The starting design is an antibody Fv that sits on a largely helical surface of its target, a cytoplasmic protein. Its heavy-chain loops cover a mostly hydrophobic patch, while its light-chain loops make more polar contacts alongside.

Target, possibly one domain of the protein: MFDAKIIKEAVNQTMPFGKYAGRKLLHLPEPYLVWFHQKGFPSGKLGEQLALMYEVKLNGLESMLAPLLDDQEKLINQYEK

Starting design: VH: QVQLQESGPGLVKPSETLSLTCTVSGFSLSFSFLHWVRQAPGKGLEWLGVILNPEITRYNTPFTSRLTISVDTSKNQFSLKLSSVTAADTAVYYCARLNARSGDHWGQGTLVTVSS VL: EIVLTQSPDFQSVTPKEKVTITCRASQSVGKKLHWYQQKPDQSPKLLIKHASILESGIPSRFSGSGSGTDFTLTINSLEAEDAATYYCQQRLGNSHTFGQGTKLEIK

Predicted structure:
């Protein structure tokens, strides 16, 4: 129904594997997302969510989506440290 | 194929509201980062703002009090309203889909002159 | 506000020569720096995204490098069709800004 629901789901998804497993997709490092872009995103829903986060990062729009995070302030402090 | 086309009045009086519409085709507005950029005659490019989905917008700092960007998915359109215009707002206005994965696509631009 | 300063403002160049345009940011933008080409009476055209990634359909004679505050656009073996104005753009934070532009003309 709404793009906002799909976007909120994407920002709150956690990375299920790799170097940054457990981190919210919105908080994945930009170089990691650029690497996925060059090598190819995973198939399916996760791949589409990662591609959206790639575009967010490359447009510098992380703060535009940050209000959609569940427990944003608590999670951000945990991972940025 | 992706296409964007600006439309609106070419002449606007000082102190009034400049209103432009961008009609789009070939992509879904639902997942698009949609931008307005302008260029005063003989000058460089100036970013105005971006919209993603009807409720998620960002405006360039000097324009936060005067600028509204909105989207109408049923008409495949997004729009710009700039209030209280002066001669300094005379420019070619571009709508664009600035997308790092699928590429950037720009409208052809439309000149808006602010003059009494 | 992040100010982007390009150098030079203008350059008259000979075909087949190598051209280098620089862009300096007033503060670090990481790699969120993009390069555009604009020909007279045309919309801007993206050349390089994310400092160094060549946009699809752009000739391989174009390349970009840099990160942080200092960036370079290079045109190897300039062609007549490359006469245009070139802009860098940063997309960090709530404000996207363009450099003042570099105009290239063919001798």

All structures and binding outcomes here are computed, and none comes from measurement. Residues are numbered sequentially along each chain, not by an antibody scheme. Each mutant is compared with the parent sequence, the best design up to that point.

Heavy Arg101→Thr leaves the modelled interaction about the same. In CDR-H3, arginine lies against target His37, Phe41, Ala51 and Tyr54, and threonine reaches all but His37. Neither the length nor the charge seems essential, though the parent sequence keeps arginine.

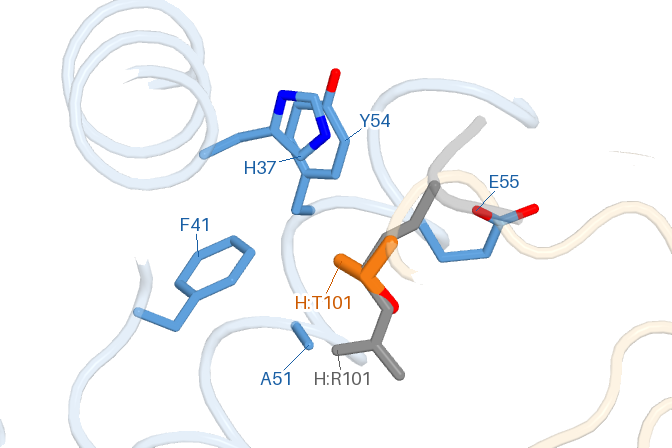
Heavy Arg101→Thr, with the old side chain gray, the new one orange, and target His37, Phe41, Ala51 and Tyr54 blue. These views use one predicted model apiece and draw its polar contacts as dashes; the text follows the consensus of the predictions, so the two can differ.

With heavy Ser30→Arg, the modelled interaction gets stronger, and the change is carried forward. This CDR-H1 serine has no stable target contact, and arginine only grazes target Ile6. Elsewhere, light His96 meets target Leu61, while light Lys32 and His50 lose contacts with acidic residues. These shifts do not clearly explain the gain.

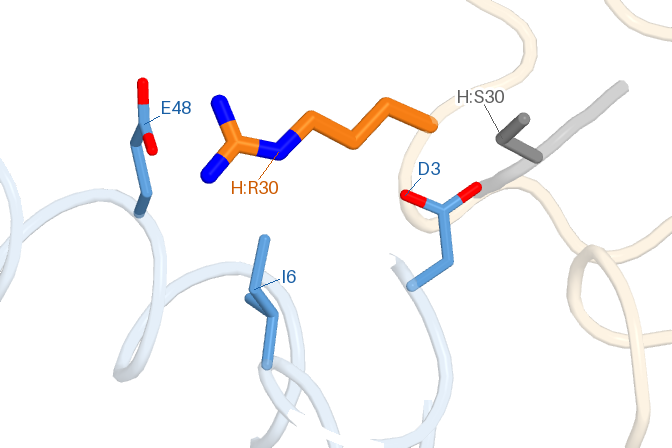
Heavy Ser30→Arg beside target Asp3, Ile6 and Glu48.

Light Lys32→Trp is computed to be strongly unfavorable. The CDR-L1 lysine forms a salt bridge with target Glu30 and a hydrogen bond to the backbone of target Lys57. Tryptophan rests against both residues and target Leu58 but makes neither bond, suggesting that bulk cannot replace the charged amine.

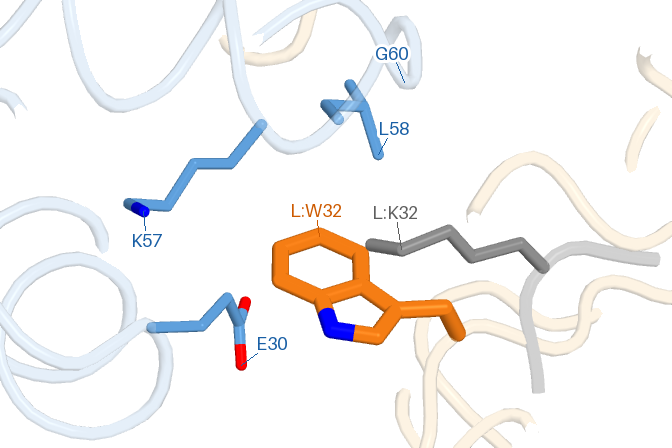
Light Lys32→Trp with target Glu30, Lys57, Leu58 and Gly60.

Heavy Leu52→Ile weakens the modelled interaction. Leucine in CDR-H2 fits against target Ile7 and Leu52, whereas isoleucine only brushes target Ile7, Leu61, Met64 and Leu65. The two are similarly hydrophobic, so branching nearer the backbone probably spoils the fit.

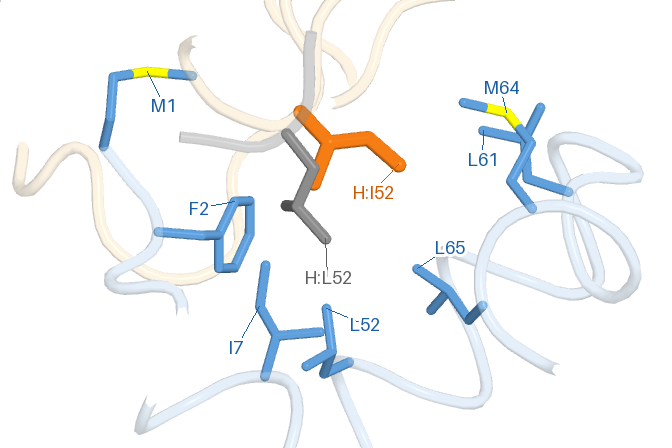
Heavy Leu52→Ile among target Ile7, Leu52, Leu61, Met64 and Leu65.

The double mutant heavy Phe33→Tyr/Arg101→Phe is computed to be unfavorable. In CDR-H1, tyrosine hydrogen-bonds to target Glu55 and Asn59 but gives up phenylalanine's hydrophobic contacts with target Leu52, Val56 and Met64. Heavy Phe101 loses target Ala51 and Tyr54. Lost packing may outweigh the new bonds, although neither change can be blamed alone.

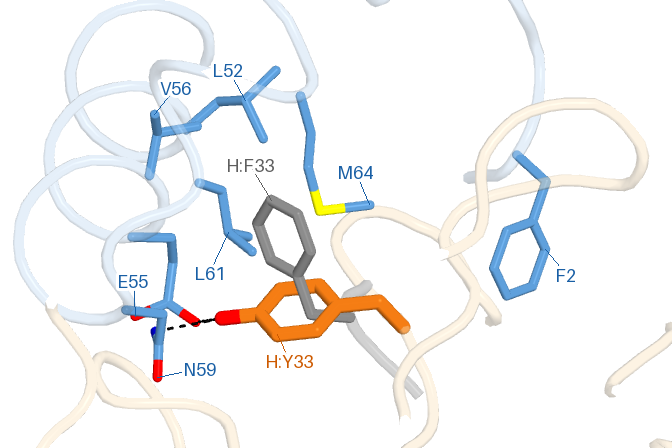
Heavy Phe33→Tyr with target Leu52, Glu55, Val56, Asn59, Leu61 and Met64.

Light His96→Trp is computed to be favorable and enters the parent sequence. This CDR-L3 position keeps its hydrogen bond to the backbone of target Asn59 and its contact with target Leu61, and now also presses against Asn59. The larger ring plausibly helps by adding surface while still offering an NH donor.

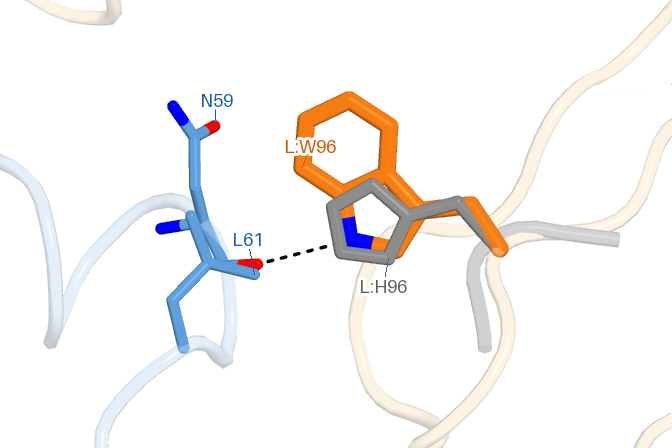
Light His96→Trp next to target Asn59 and Leu61.

Heavy Asn53→Phe makes little difference to the modelled interaction and is not kept. The CDR-H2 side chain exchanges contact with target Phe2 for contact with target Asp3, and neighbouring heavy Pro54 also loses Phe2. The ring seems to relocate packing without improving it.

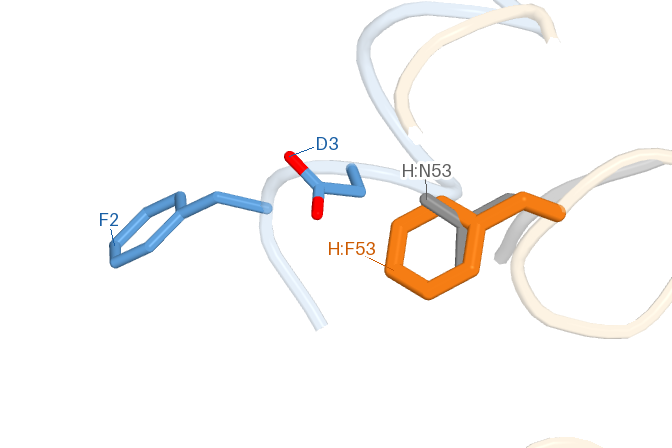
Heavy Asn53→Phe near target Phe2 and Asp3.

For heavy Phe31→Gly/light Trp96→His, the modelled interaction gets much weaker. Glycine removes the CDR-H1 ring that lies against target Ile6, Ile7, Glu48 and Leu52, histidine loses target Leu61, and the Fv shifts on the target. Loss of a hydrophobic anchor is a likely contributor, but the mutant also undoes a favorable change.

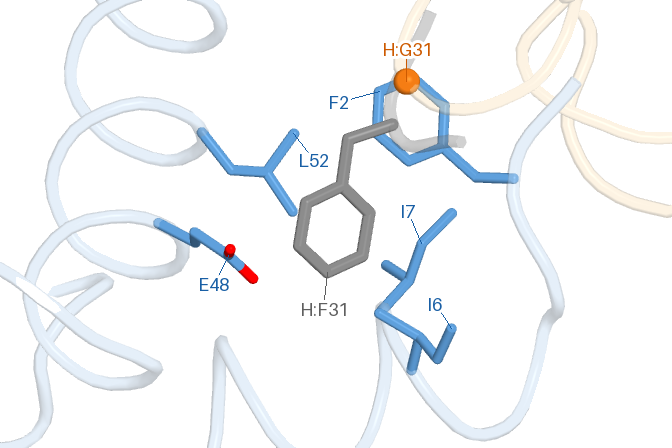
Heavy Phe31→Gly with target Phe2, Ile6, Ile7, Glu48 and Leu52.

Light Lys32→Ala greatly weakens the modelled interaction. Alanine makes no lasting contact, so the salt bridge to target Glu30 and the hydrogen bonds to the backbones of target Lys57 and Leu58 disappear. That both a small and a large replacement fare badly points to lysine's polar bonds as what matters.

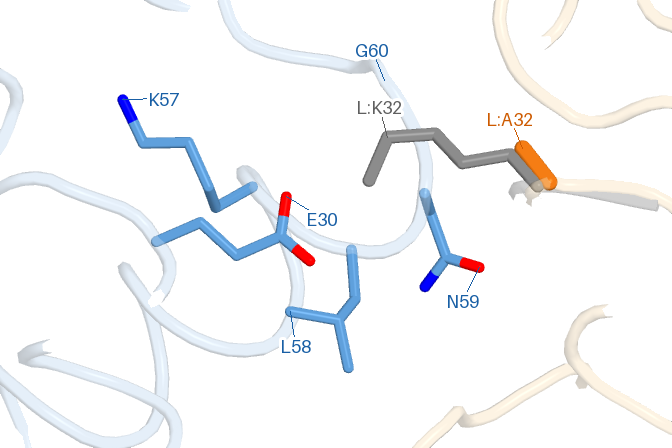
Light Lys32→Ala facing target Glu30, Lys57 and Leu58.

Heavy Asn53→Pro/Asn99→His strengthens the modelled interaction, and both changes are retained. Proline keeps the contact with target Phe2, while in CDR-H3 histidine settles against target Glu55, which asparagine only skims. Proline may stiffen its loop and histidine may fill space better, but their contributions cannot be separated.

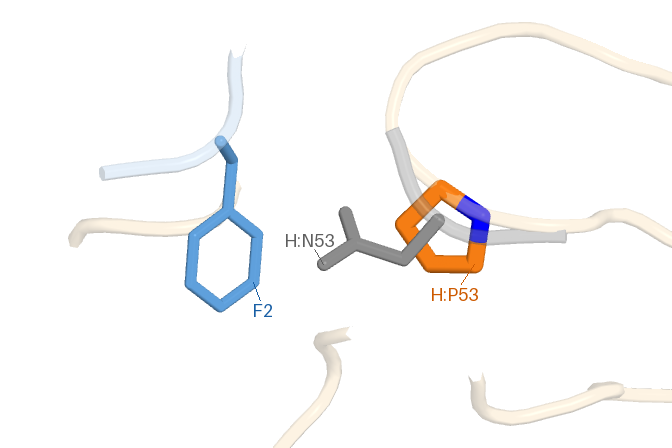
Heavy Asn53→Pro beside target Phe2.

With heavy Pro54→Glu, the modelled interaction gets weaker. This CDR-H2 proline touches only target Ala4, whereas glutamate adds packing and hydrogen-bonds to the backbones of target Lys5, Ile6 and Ile7. It also brings a negative charge close to target Asp3, and that repulsion, perhaps with lost loop rigidity, may outweigh the extra contacts.

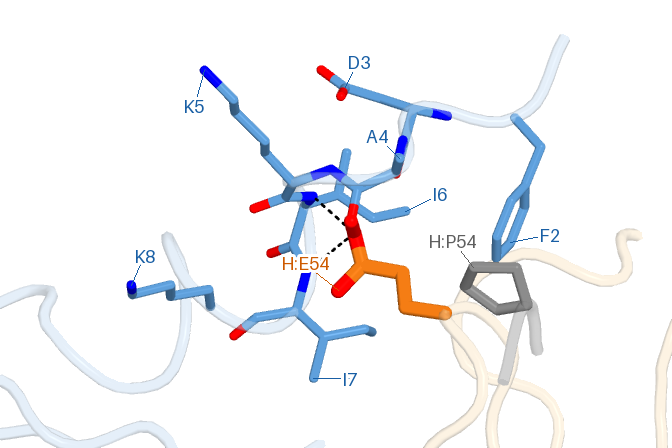
Heavy Pro54→Glu along the target segment from Phe2 to Lys8.

Heavy Val50→Trp/Arg101→His is computed to be highly unfavorable. Tryptophan in CDR-H2 adds target Leu61 to valine's contact with target Met64, and histidine keeps arginine's contacts while hydrogen-bonding to target His37. However, heavy Phe33 loses target Val56, heavy Ala100 loses target Leu58, and light Arg91 loses its hydrogen bond to target Asn59. The bulky tryptophan may displace its neighbours, though it is not tested alone.

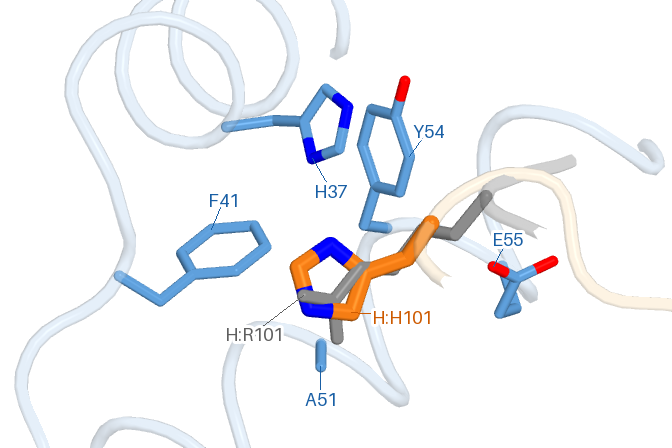
Heavy Arg101→His with target His37, Phe41, Ala51, Tyr54 and Glu55.

Combining heavy Arg101→Tyr/light Trp96→His makes the modelled interaction far weaker. Tyrosine holds target His37 and Tyr54 but lets go of target Phe41 and Ala51, and histidine again loses target Leu61. Removing the favorable tryptophan probably contributes, while tyrosine's share is unresolved.

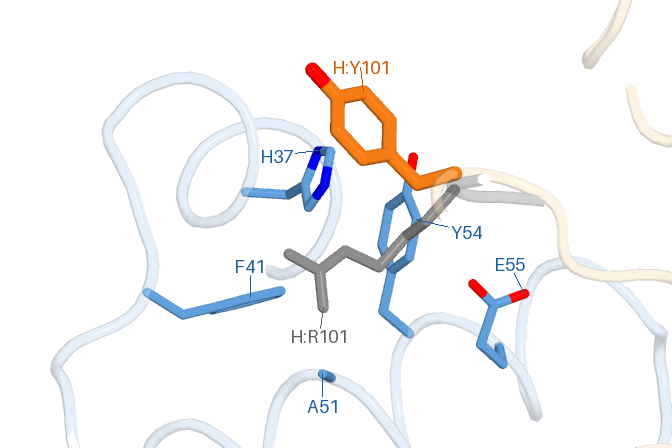
Heavy Arg101→Tyr among target His37, Phe41, Ala51, Tyr54 and Glu55.

Heavy Phe31→Ile/Phe33→Val is computed to be very unfavorable. Together the two rings cover target Ile6, Ile7, Glu48, Leu52, Glu55, Val56, Leu61 and Met64, while their replacements scarcely reach target Leu52 and Leu61. Hydrophobicity alone seems insufficient without the reach and breadth of at least one ring.

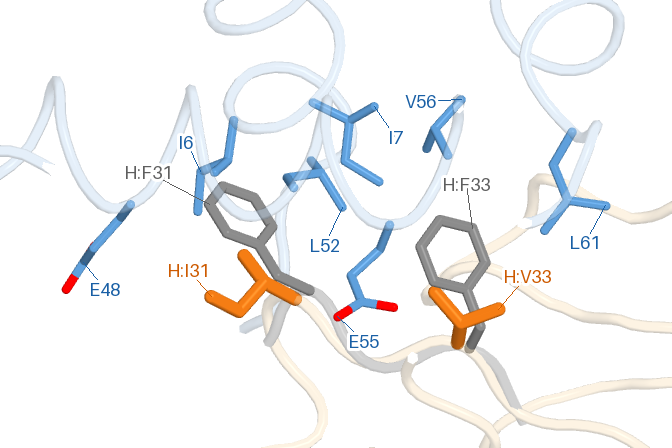
Heavy Phe31→Ile/Phe33→Val with target Ile6, Ile7, Leu52, Val56 and Leu61.

Heavy Glu55→Trp is computed to be roughly neutral, so the parent sequence stands. Tryptophan rests on target Ala4, which the CDR-H2 glutamate hardly reaches, but this small contact apparently adds little.

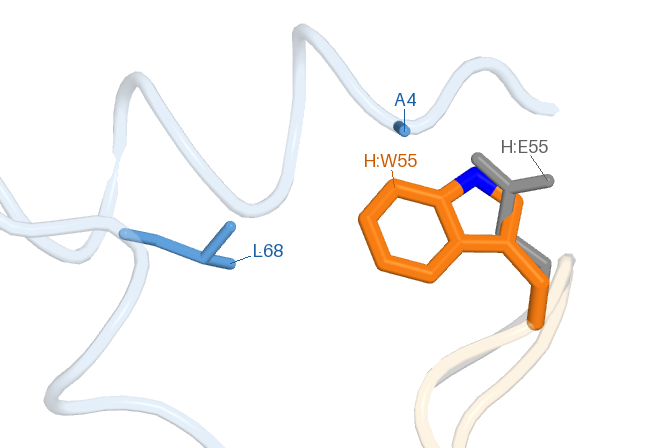
Heavy Glu55→Trp near target Ala4 and Leu68.

The best design overall carries heavy Ser30→Arg/Asn53→Pro/Asn99→His and light His96→Trp. Its modelled interaction is much stronger than that of the starting design, and its interface is predicted with confidence.

Final design: VH: QVQLQESGPGLVKPSETLSLTCTVSGFSLRFSFLHWVRQAPGKGLEWLGVILPPEITRYNTPFTSRLTISVDTSKNQFSLKLSSVTAADTAVYYCARLHARSGDHWGQGTLVTVSS VL: EIVLTQSPDFQSVTPKEKVTITCRASQSVGKKLHWYQQKPDQSPKLLIKHASILESGIPSRFSGSGSGTDFTLTINSLEAEDAATYYCQQRLGNSWTFGQGTKLEIK

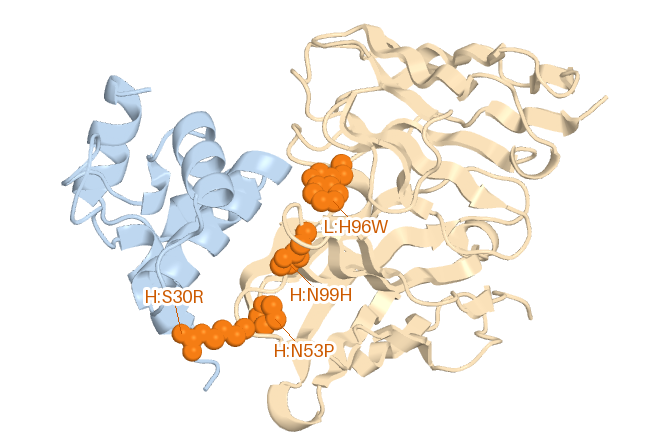
The final complex, with the target pale blue, the binder pale orange, and side chains that differ from the start as orange spheres.

Against this target, the predictions favor close hydrophobic packing bordered by specific polar bonds. Heavy Phe31 and Phe33 supply broad rings, and heavy Leu52 a well-shaped aliphatic group, for the patch around target Ile7, Leu52, Val56 and Met64. Light position 32 favors lysine, which pairs with target Glu30 and bonds to nearby backbone, and light position 96 favors tryptophan over histidine against target Asn59 and Leu61. Arginine is preferred to serine at heavy position 30, where it forms a salt bridge with target Glu48 in the final model, and heavy Pro53 and His99 are favored as a pair.

The predictions tolerate threonine at heavy position 101 and tryptophan at heavy position 55. They argue against shrinking the two CDR-H1 rings together, removing the charge of light Lys32, placing isoleucine at heavy position 52, or bringing an acidic side chain close to target Asp3. Extra bulk at heavy position 50 and a hydroxyl at heavy position 33 also call for caution, although each is tested only alongside another change.